User: The binder, an antibody Fv, covers a surface of loops and short helical stretches on a GCN5 family acetyltransferase from Actinomycetes.

Target: MLTVVPVDQASWADLQAIFGDRGDPARCRCQYFKDTPAEWRSGTAEERAERLRAQTADHATGLVAYLGGEPAGWCAVEPRTAYRRLLTSRLVWAGRDEDKADDGVWAVTCFVTRKGFRRQGVSTALAKAAGEFARERGARAVEGYPLVVEPGQKLAWPGELFVGTTGIFADAGFTEVSRPTARRVVMRLTC

Starting design: VH: EVKLDETGGGLVQPGRPMKLSCVASGFDFEDVHMNWVRQSPEKGLEWVAQIADPWYDSETYYSDSVKGRFTISRDDSKSSVYLQMNNLRVEDMGIYYCTGRLSDDVYWGQGTSVTVSS VL: DVVMTQTPLSLPVSLGDQASISCRSSQSIEDFFFDSNLRWYLQKPGQSPKVLIYKVSNRASGVPDRFSGSGSGTDFTLKISRVEAEDLGVYFCSQQYDFPITFGGGTKLEIK

Predicted complex (target, then binder):
Amino acid sequence: MLTVVPVDQASWADLQAIFGDRGDPARCRCQYFKDTPAEWRSGTAEERAERLRAQTADHATGLVAYLGGEPAGWCAVEPRTAYRRLLTSRLVWAGRDEDKADDGVWAVTCFVTRKGFRRQGVSTALAKAAGEFARERGARAVEGYPLVVEPGQKLAWPGELFVGTTGIFADAGFTEVSRPTARRVVMRLTC
Amino acid sequence: EVKLDETGGGLVQPGRPMKLSCVASGFDFEDVHMNWVRQSPEKGLEWVAQIADPWYDSETYYSDSVKGRFTISRDDSKSSVYLQMNNLRVEDMGIYYCTGRLSDDVYWGQGTSVTVSS
Amino acid sequence: DVVMTQTPLSLPVSLGDQASISCRSSQSIEDFFFDSNLRWYLQKPGQSPKVLIYKVSNRASGVPDRFSGSGSGTDFTLKISRVEAEDLGVYFCSQQYDFPITFGGGTKLEIK
Repeated sequence: MLTVVPVDQASWADLQAIFGDRGDPARCRCQYFKDTPAEWRSGTAEERAERLRAQTADHATGLVAYLGGEPAGWCAVEPRTAYRRLLTSRLVWAGRDEDKADDGVWAVTCFVTRKGFRRQGVSTALAKAAGEFARERGARAVEGYPLVVEPGQKLAWPGELFVGTTGIFADAGFTEVSRPTARRVVMRLTC
Repeated sequence: EVKLDETGGGLVQPGRPMKLSCVASGFDFEDVHMNWVRQSPEKGLEWVAQIADPWYDSETYYSDSVKGRFTISRDDSKSSVYLQMNNLRVEDMGIYYCTGRLSDDVYWGQGTSVTVSS
Repeated sequence: DVVMTQTPLSLPVSLGDQASISCRSSQSIEDFFFDSNLRWYLQKPGQSPKVLIYKVSNRASGVPDRFSGSGSGTDFTLKISRVEAEDLGVYFCSQQYDFPITFGGGTKLEIK
């Protein structure tokens, strides 16, 4: 049974189990979109873990998925303005004329699926729950910034898959609103 | 001090197998994606295969020129990566480098020479 | 496959000269935020390649500040402000964004 809760209803221990102590999630802790490029280069994995802990203790900055009672995955979901890195991205804003300070638009920026729980629908469930979570908190829209991954395509830099894929967001009811490159899309769910 | 030490190269006849080994030290091997890259005068540097770190389930990737003939593997308890090369061809000859990648850091060994000749 | 094309193939210089090496990719290798996983290597005779620059413009540890990288999209440049004898060898660019990982054909930096 797959269930999703806001992170303030999950333990830090469960969140730690999802991120692990090795690999890209342990080094990143989904802090990439909250850092400037300079902060990212100078930060340590320990500092990022501490920031995640403080953020999730302060309020529900994301969702935790459980599969069979086990912590299985995480996604980050907050107002788009909480993600400073998005404000400076050329791809996110290409061809779009929007107010970057609009707190009514939320974003789902980072998915982590725990090792051993992959390919069981965890990311899709998180994306669906993120839409509901944001809507319940007054969002007018939720955005994702997934990759287009062609059948059989493998990325040499798989860390980019943490933003999700177009299939995950499409299955969650998001639709494409911008495609600045062949592999980069902005997808939106209107609430 | 980071070190990657390749062994197992030498002379082999076309159609025969050969196994290369690489032993790593000076970094946490379980955090590192490992690769084989070969170099020849005719083709320059060519990526051969990658095996991801265990967080990515040690997933393997191969260039089209070797897919089906070569197998990359790792033994994290020995900080080692291997390349089993079957049905070797003359075009496979060159210097084979073991390389490792952790985020933006890239480590290279000194290389082991593979000569494929009748 | 992403083809990496380097120019020139050979670059004769005098010590103290500025050197400039071009690398072009057959398609964009930019990630979501216009970062490109483009590396520059130097291979000295009898040695393995060593990383000089990663992600276009970031110098690897221990690399002198006379080395600089720039570029975006498909066009990338390595510049050496004052060539020293230890800089001689073959320079390669490489992309690690798509499989297969690919390398440029090399640029030999040599004394006139």

What meets that surface?

Advisor: Heavy chain (HC) acids face target Arg22, Arg27 and Arg118, while light chain (LC) phenylalanines cover a patch around target Leu91. Both chains grip the target loop from Lys154 to Glu160. Numbering is sequential along each chain, and residues without HC or LC are the target's.

All structures and effects here are computed, with no experimental confirmation. Each step is compared with the parent, the best design so far.

User: What does LC F99L do?

Advisor: It is a predicted gain and becomes the parent. In CDR-L3, leucine keeps phenylalanine's packing on Lys154, Leu155 and Ala156 and adds a backbone hydrogen bond with Lys154. HC Gln50 also bonds to the Ala156 backbone, although HC Glu59 loses its Lys154 salt bridge. The smaller side chain may let the loop settle closer.

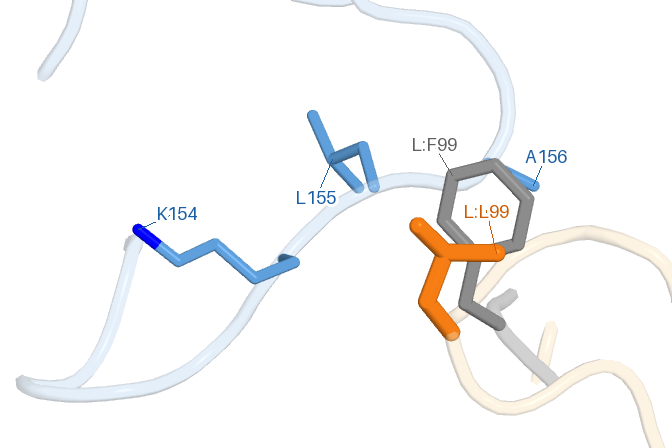
LC F99L beside Lys154, Leu155 and Ala156, with the old side chain gray, the new orange and target residues blue. Dashes in these pictures mark polar contacts in a single prediction; the discussion ignores those that don't recur across predictions.

User: What about HC D28K, W55T and Y56V?

Advisor: Together they bring a large predicted loss. In the parent's CDR-H2, HC Trp55 lies against Gly23, Pro25, Arg118 and Phe162, while HC Tyr56 hydrogen-bonds to Asp24 and rests on Pro158. HC Asp28, in CDR-H1, grazes Arg22. The variant cannot be placed reliably, so blaming the lost rings or reversed charge is conjecture.

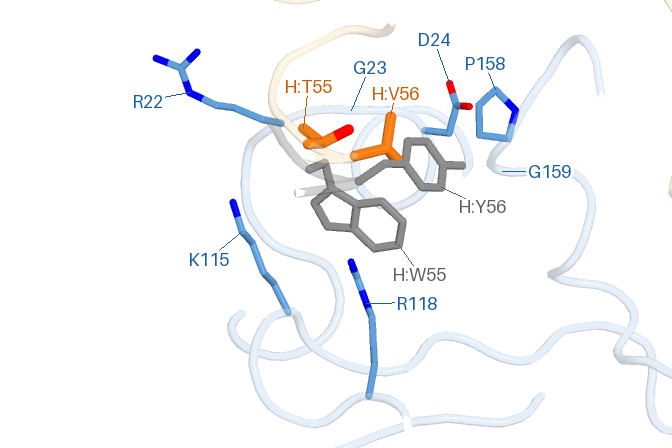
HC W55T and Y56V near Gly23, Asp24, Arg118 and Pro158.

User: And LC D31N?

Advisor: Predicted binding is essentially unchanged, so the parent stays. This CDR-L1 aspartate sits near the like charge of Glu160, whereas neutral asparagine just brushes Glu160 and Arg184. Any repulsion apparently costs little.

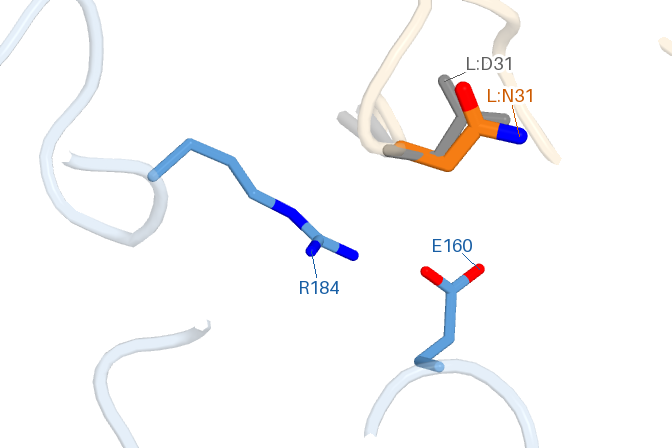
LC D31N beside Glu160 and Arg184.

User: How does HC Y56R fare with LC S28G and L99K?

Advisor: That design is predicted to bind much more weakly. LC Ser28, in CDR-L1, has no lasting contact to lose, but the other mutations replace a ring on Pro158 and a leucine beside Lys154 with positive charges. Without a dependable modelled pose, the cause stays open.

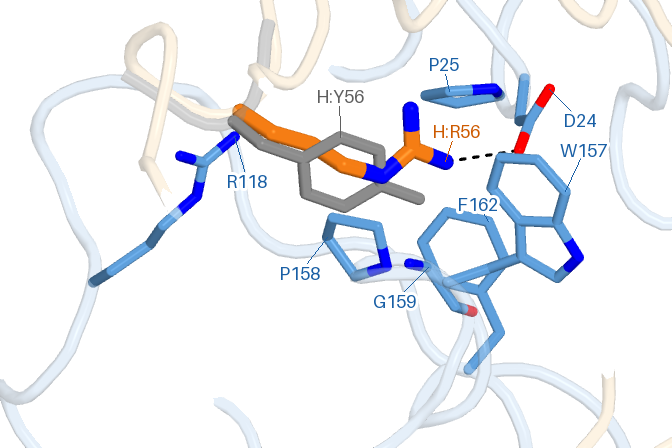
HC Y56R near Asp24, Trp157 and Pro158.

User: What happens with HC H33E, HC Y56H and LC S28W?

Advisor: The predicted loss is large. HC His33, in CDR-H1, rests on Pro158, but glutamate only skims Ala156. HC His56 keeps Pro158 without tyrosine's bonds to Asp24 and Gly159, and LC Tyr97 loses its Ala156 backbone bond. LC Trp28 reaches Arg90 and Thr181, which seemingly cannot offset a looser hold on the loop.

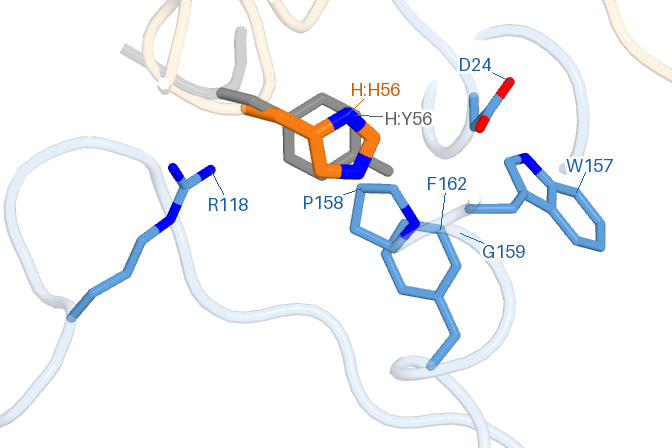
HC Y56H near Asp24, Pro158 and Gly159.

User: What about HC W55Y alone?

Advisor: It makes no clear predicted difference and is not kept. Tyrosine retains the packing on Gly23 and Pro25 and the backbone bond to Arg118, while giving up packing on Arg118 and Phe162. HC Asp57 gains a Lys115 salt bridge. Either ring seems adequate.

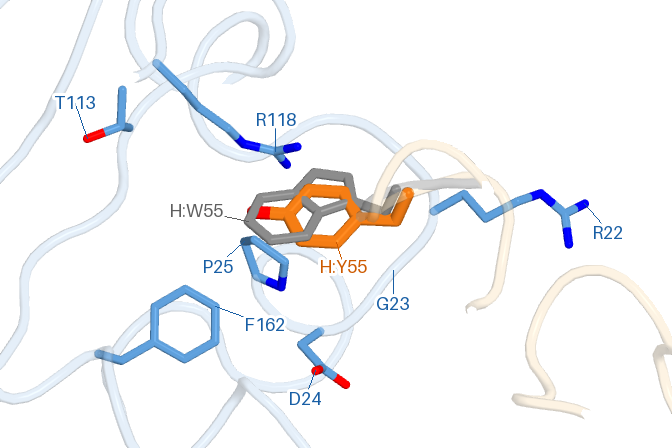
HC W55Y among Gly23, Pro25, Arg118 and Phe162.

User: And HC D31E, HC Y56E and LC S28F?

Advisor: This combination is predicted to bind more weakly. In CDR-H1, HC Glu31 preserves aspartate's salt bridges to Arg22 and Arg27 and adds a bond to the Gly23 backbone. LC Phe28 hardly reaches Arg183. HC Glu56 stays on Pro158 but loses tyrosine's hydrogen bonds, making it the likeliest cause.

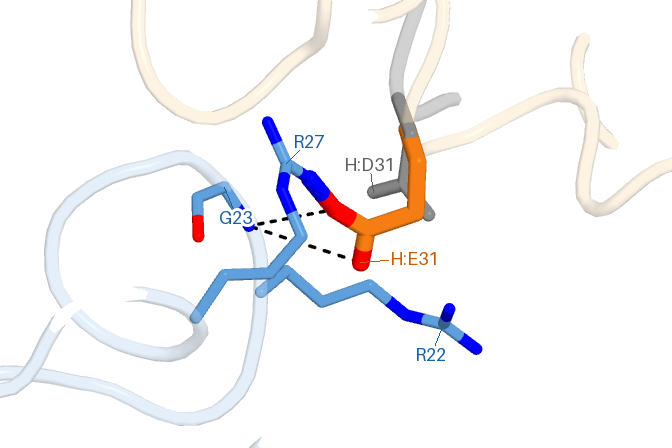
HC D31E beside Arg22, Gly23 and Arg27.

User: What do HC H33F, HC W55Y and LC D31N do together?

Advisor: They give a predicted gain, and all three enter the parent. HC Phe33 extends histidine's Pro158 contact to Trp157, plausibly a good match between nonpolar rings. HC Tyr55 holds Gly23 and Pro25, and LC Asn31 lies against Glu160. The latter two mutations are neutral individually, which points toward HC H33F, although it is never tested alone.

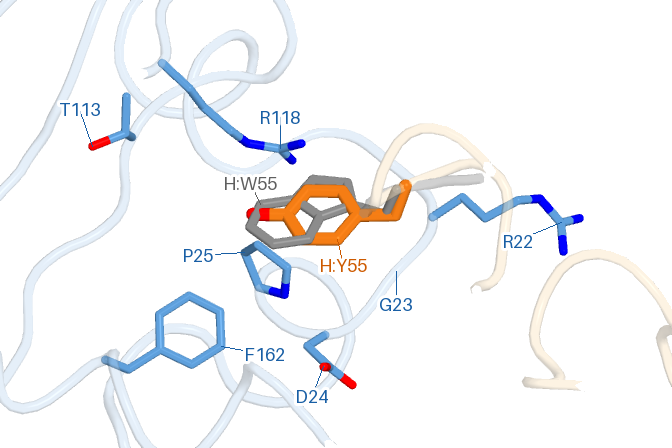
HC W55Y near Gly23, Pro25 and Arg118.

User: What if LC N31D restores the aspartate?

Advisor: Predicted binding holds level, and the parent keeps asparagine. Packing on Glu160 gives way to neighbouring like charges, again at little apparent cost.

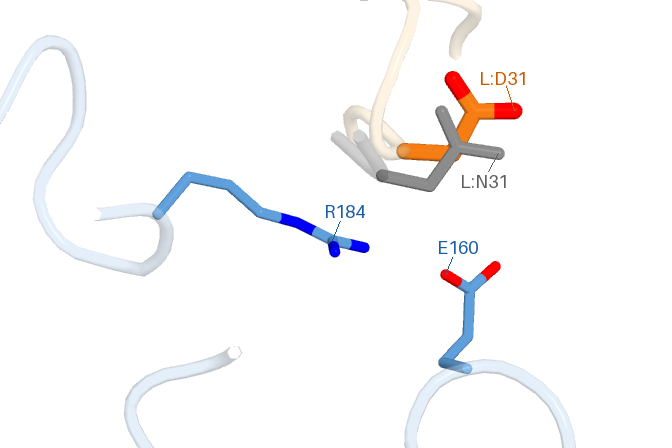
LC N31D beside Glu160 and Arg184.

User: What does LC L99E do?

Advisor: It causes a large predicted loss. Glutamate keeps Ala156 but loses leucine's packing and backbone bond with Lys154, forming no salt bridge in return. LC Tyr97 also releases Leu155, Ala156 and Glu160. Despite the nearby lysine, this spot seems to need a nonpolar side chain.

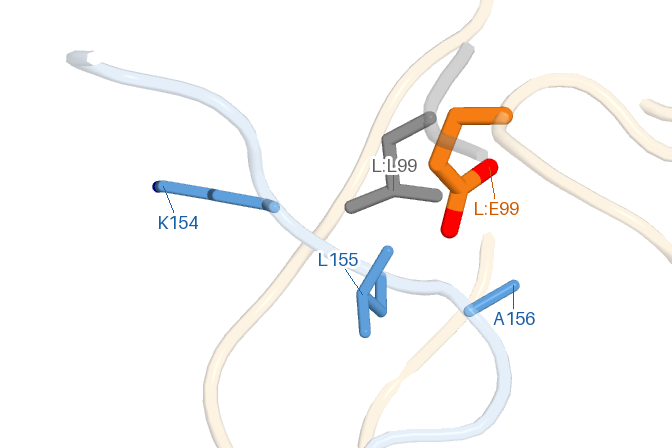
LC L99E beside Lys154, Leu155 and Ala156.

User: How about HC E30R, HC D57Q and LC L99T?

Advisor: The variant is predicted to bind far more weakly. In CDR-H1, HC Arg30 turns a salt bridge with Arg22 into a like-charge encounter. In CDR-H2, HC Gln57 gives up aspartate's salt bridge to Arg118. LC Thr99 hydrogen-bonds to the Lys154 backbone but no longer packs against that residue. Each could contribute.

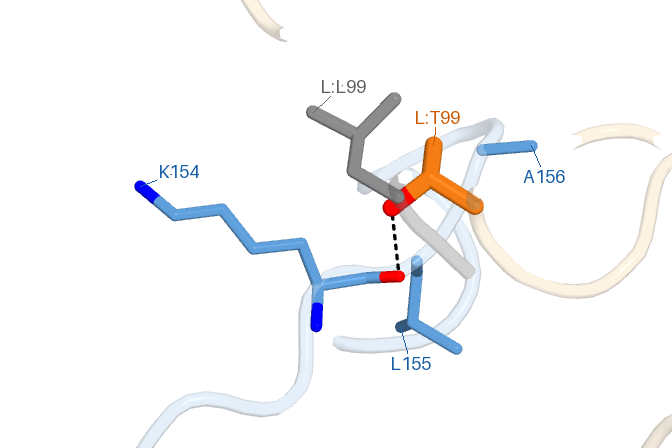
LC L99T beside Lys154, Leu155 and Ala156.

User: And HC D28E, HC Y56N and LC Q27F?

Advisor: The result is a predicted loss. HC Glu28 keeps the Arg22 salt bridge. In CDR-L1, LC Phe27 trades glutamine's faint Gln153 contact for packing on Ala182 and Arg183. HC Asn56, however, loses Asp24 and scarcely meets Pro158, suggesting that a short amide cannot replace tyrosine.

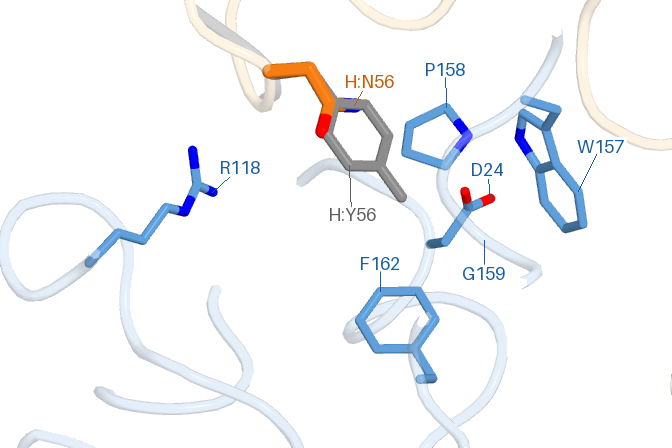
HC Y56N near Asp24, Arg118 and Pro158.

User: What comes of HC F33Y, HC Y55W and LC Q27T?

Advisor: That design is predicted to bind more weakly. HC Tyr33 still covers Trp157 and Pro158, HC Trp55 regains packing on Arg118, and LC Thr27 loses only the glancing Gln153 contact. These contacts do not explain the loss.

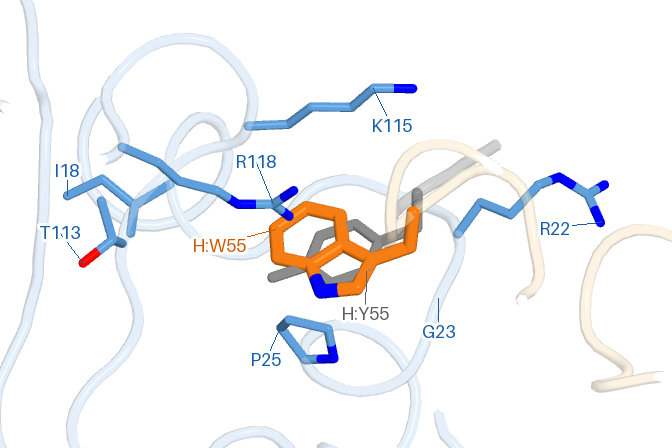
HC Y55W near Gly23, Pro25 and Arg118.

User: What about LC Q27S?

Advisor: Predicted binding is about the same, so the parent stands. Serine makes no consistent contact, suggesting that glutamine's touch on Gln153 matters little.

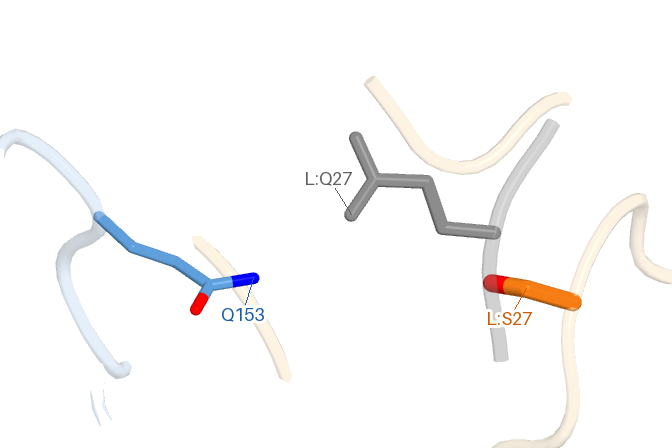
LC Q27S near Gln153.

User: Which design is best overall?

Advisor: It carries HC H33F and W55Y with LC D31N and F99L. It has a confidently modelled interface and is predicted to bind much more tightly than the start.

Final design: VH: EVKLDETGGGLVQPGRPMKLSCVASGFDFEDVFMNWVRQSPEKGLEWVAQIADPYYDSETYYSDSVKGRFTISRDDSKSSVYLQMNNLRVEDMGIYYCTGRLSDDVYWGQGTSVTVSS VL: DVVMTQTPLSLPVSLGDQASISCRSSQSIENFFFDSNLRWYLQKPGQSPKVLIYKVSNRASGVPDRFSGSGSGTDFTLKISRVEAEDLGVYFCSQQYDLPITFGGGTKLEIK

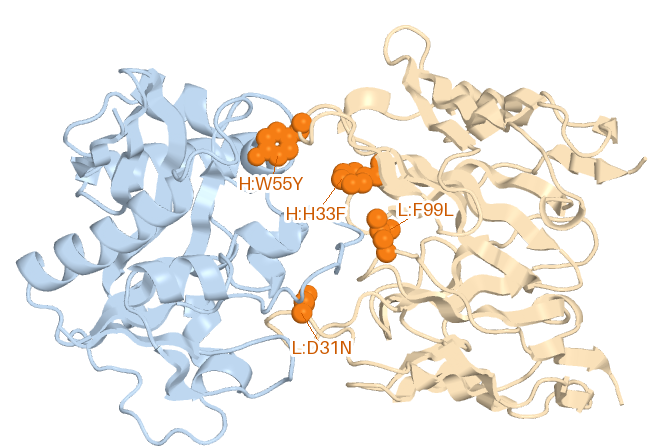
The whole final complex, with the target pale blue, the binder pale orange and side chains that differ from the start as orange spheres.

User: What does this target want from a binder?

Advisor: The predictions favor a close, largely nonpolar grip on the Lys154 to Glu160 loop: leucine at LC 99, probably phenylalanine at HC 33, and backbone bonding from LC Tyr97. They also favor HC Tyr56 spanning Asp24 and Pro158. Every design replacing it shows a predicted loss, though always alongside other mutations.

HC 55 accepts tyrosine or tryptophan, while LC 27 and LC 31 tolerate the single swaps tried. The best model keeps acids at HC 28, 30, 31 and 57 facing the target's arginines, plus the untested CDR-L1 phenylalanines against Tyr32, Phe33 and Leu91.

The predictions argue against charge at LC 99 and, less directly, against removing the CDR-H2 rings or placing positive charge opposite Arg22.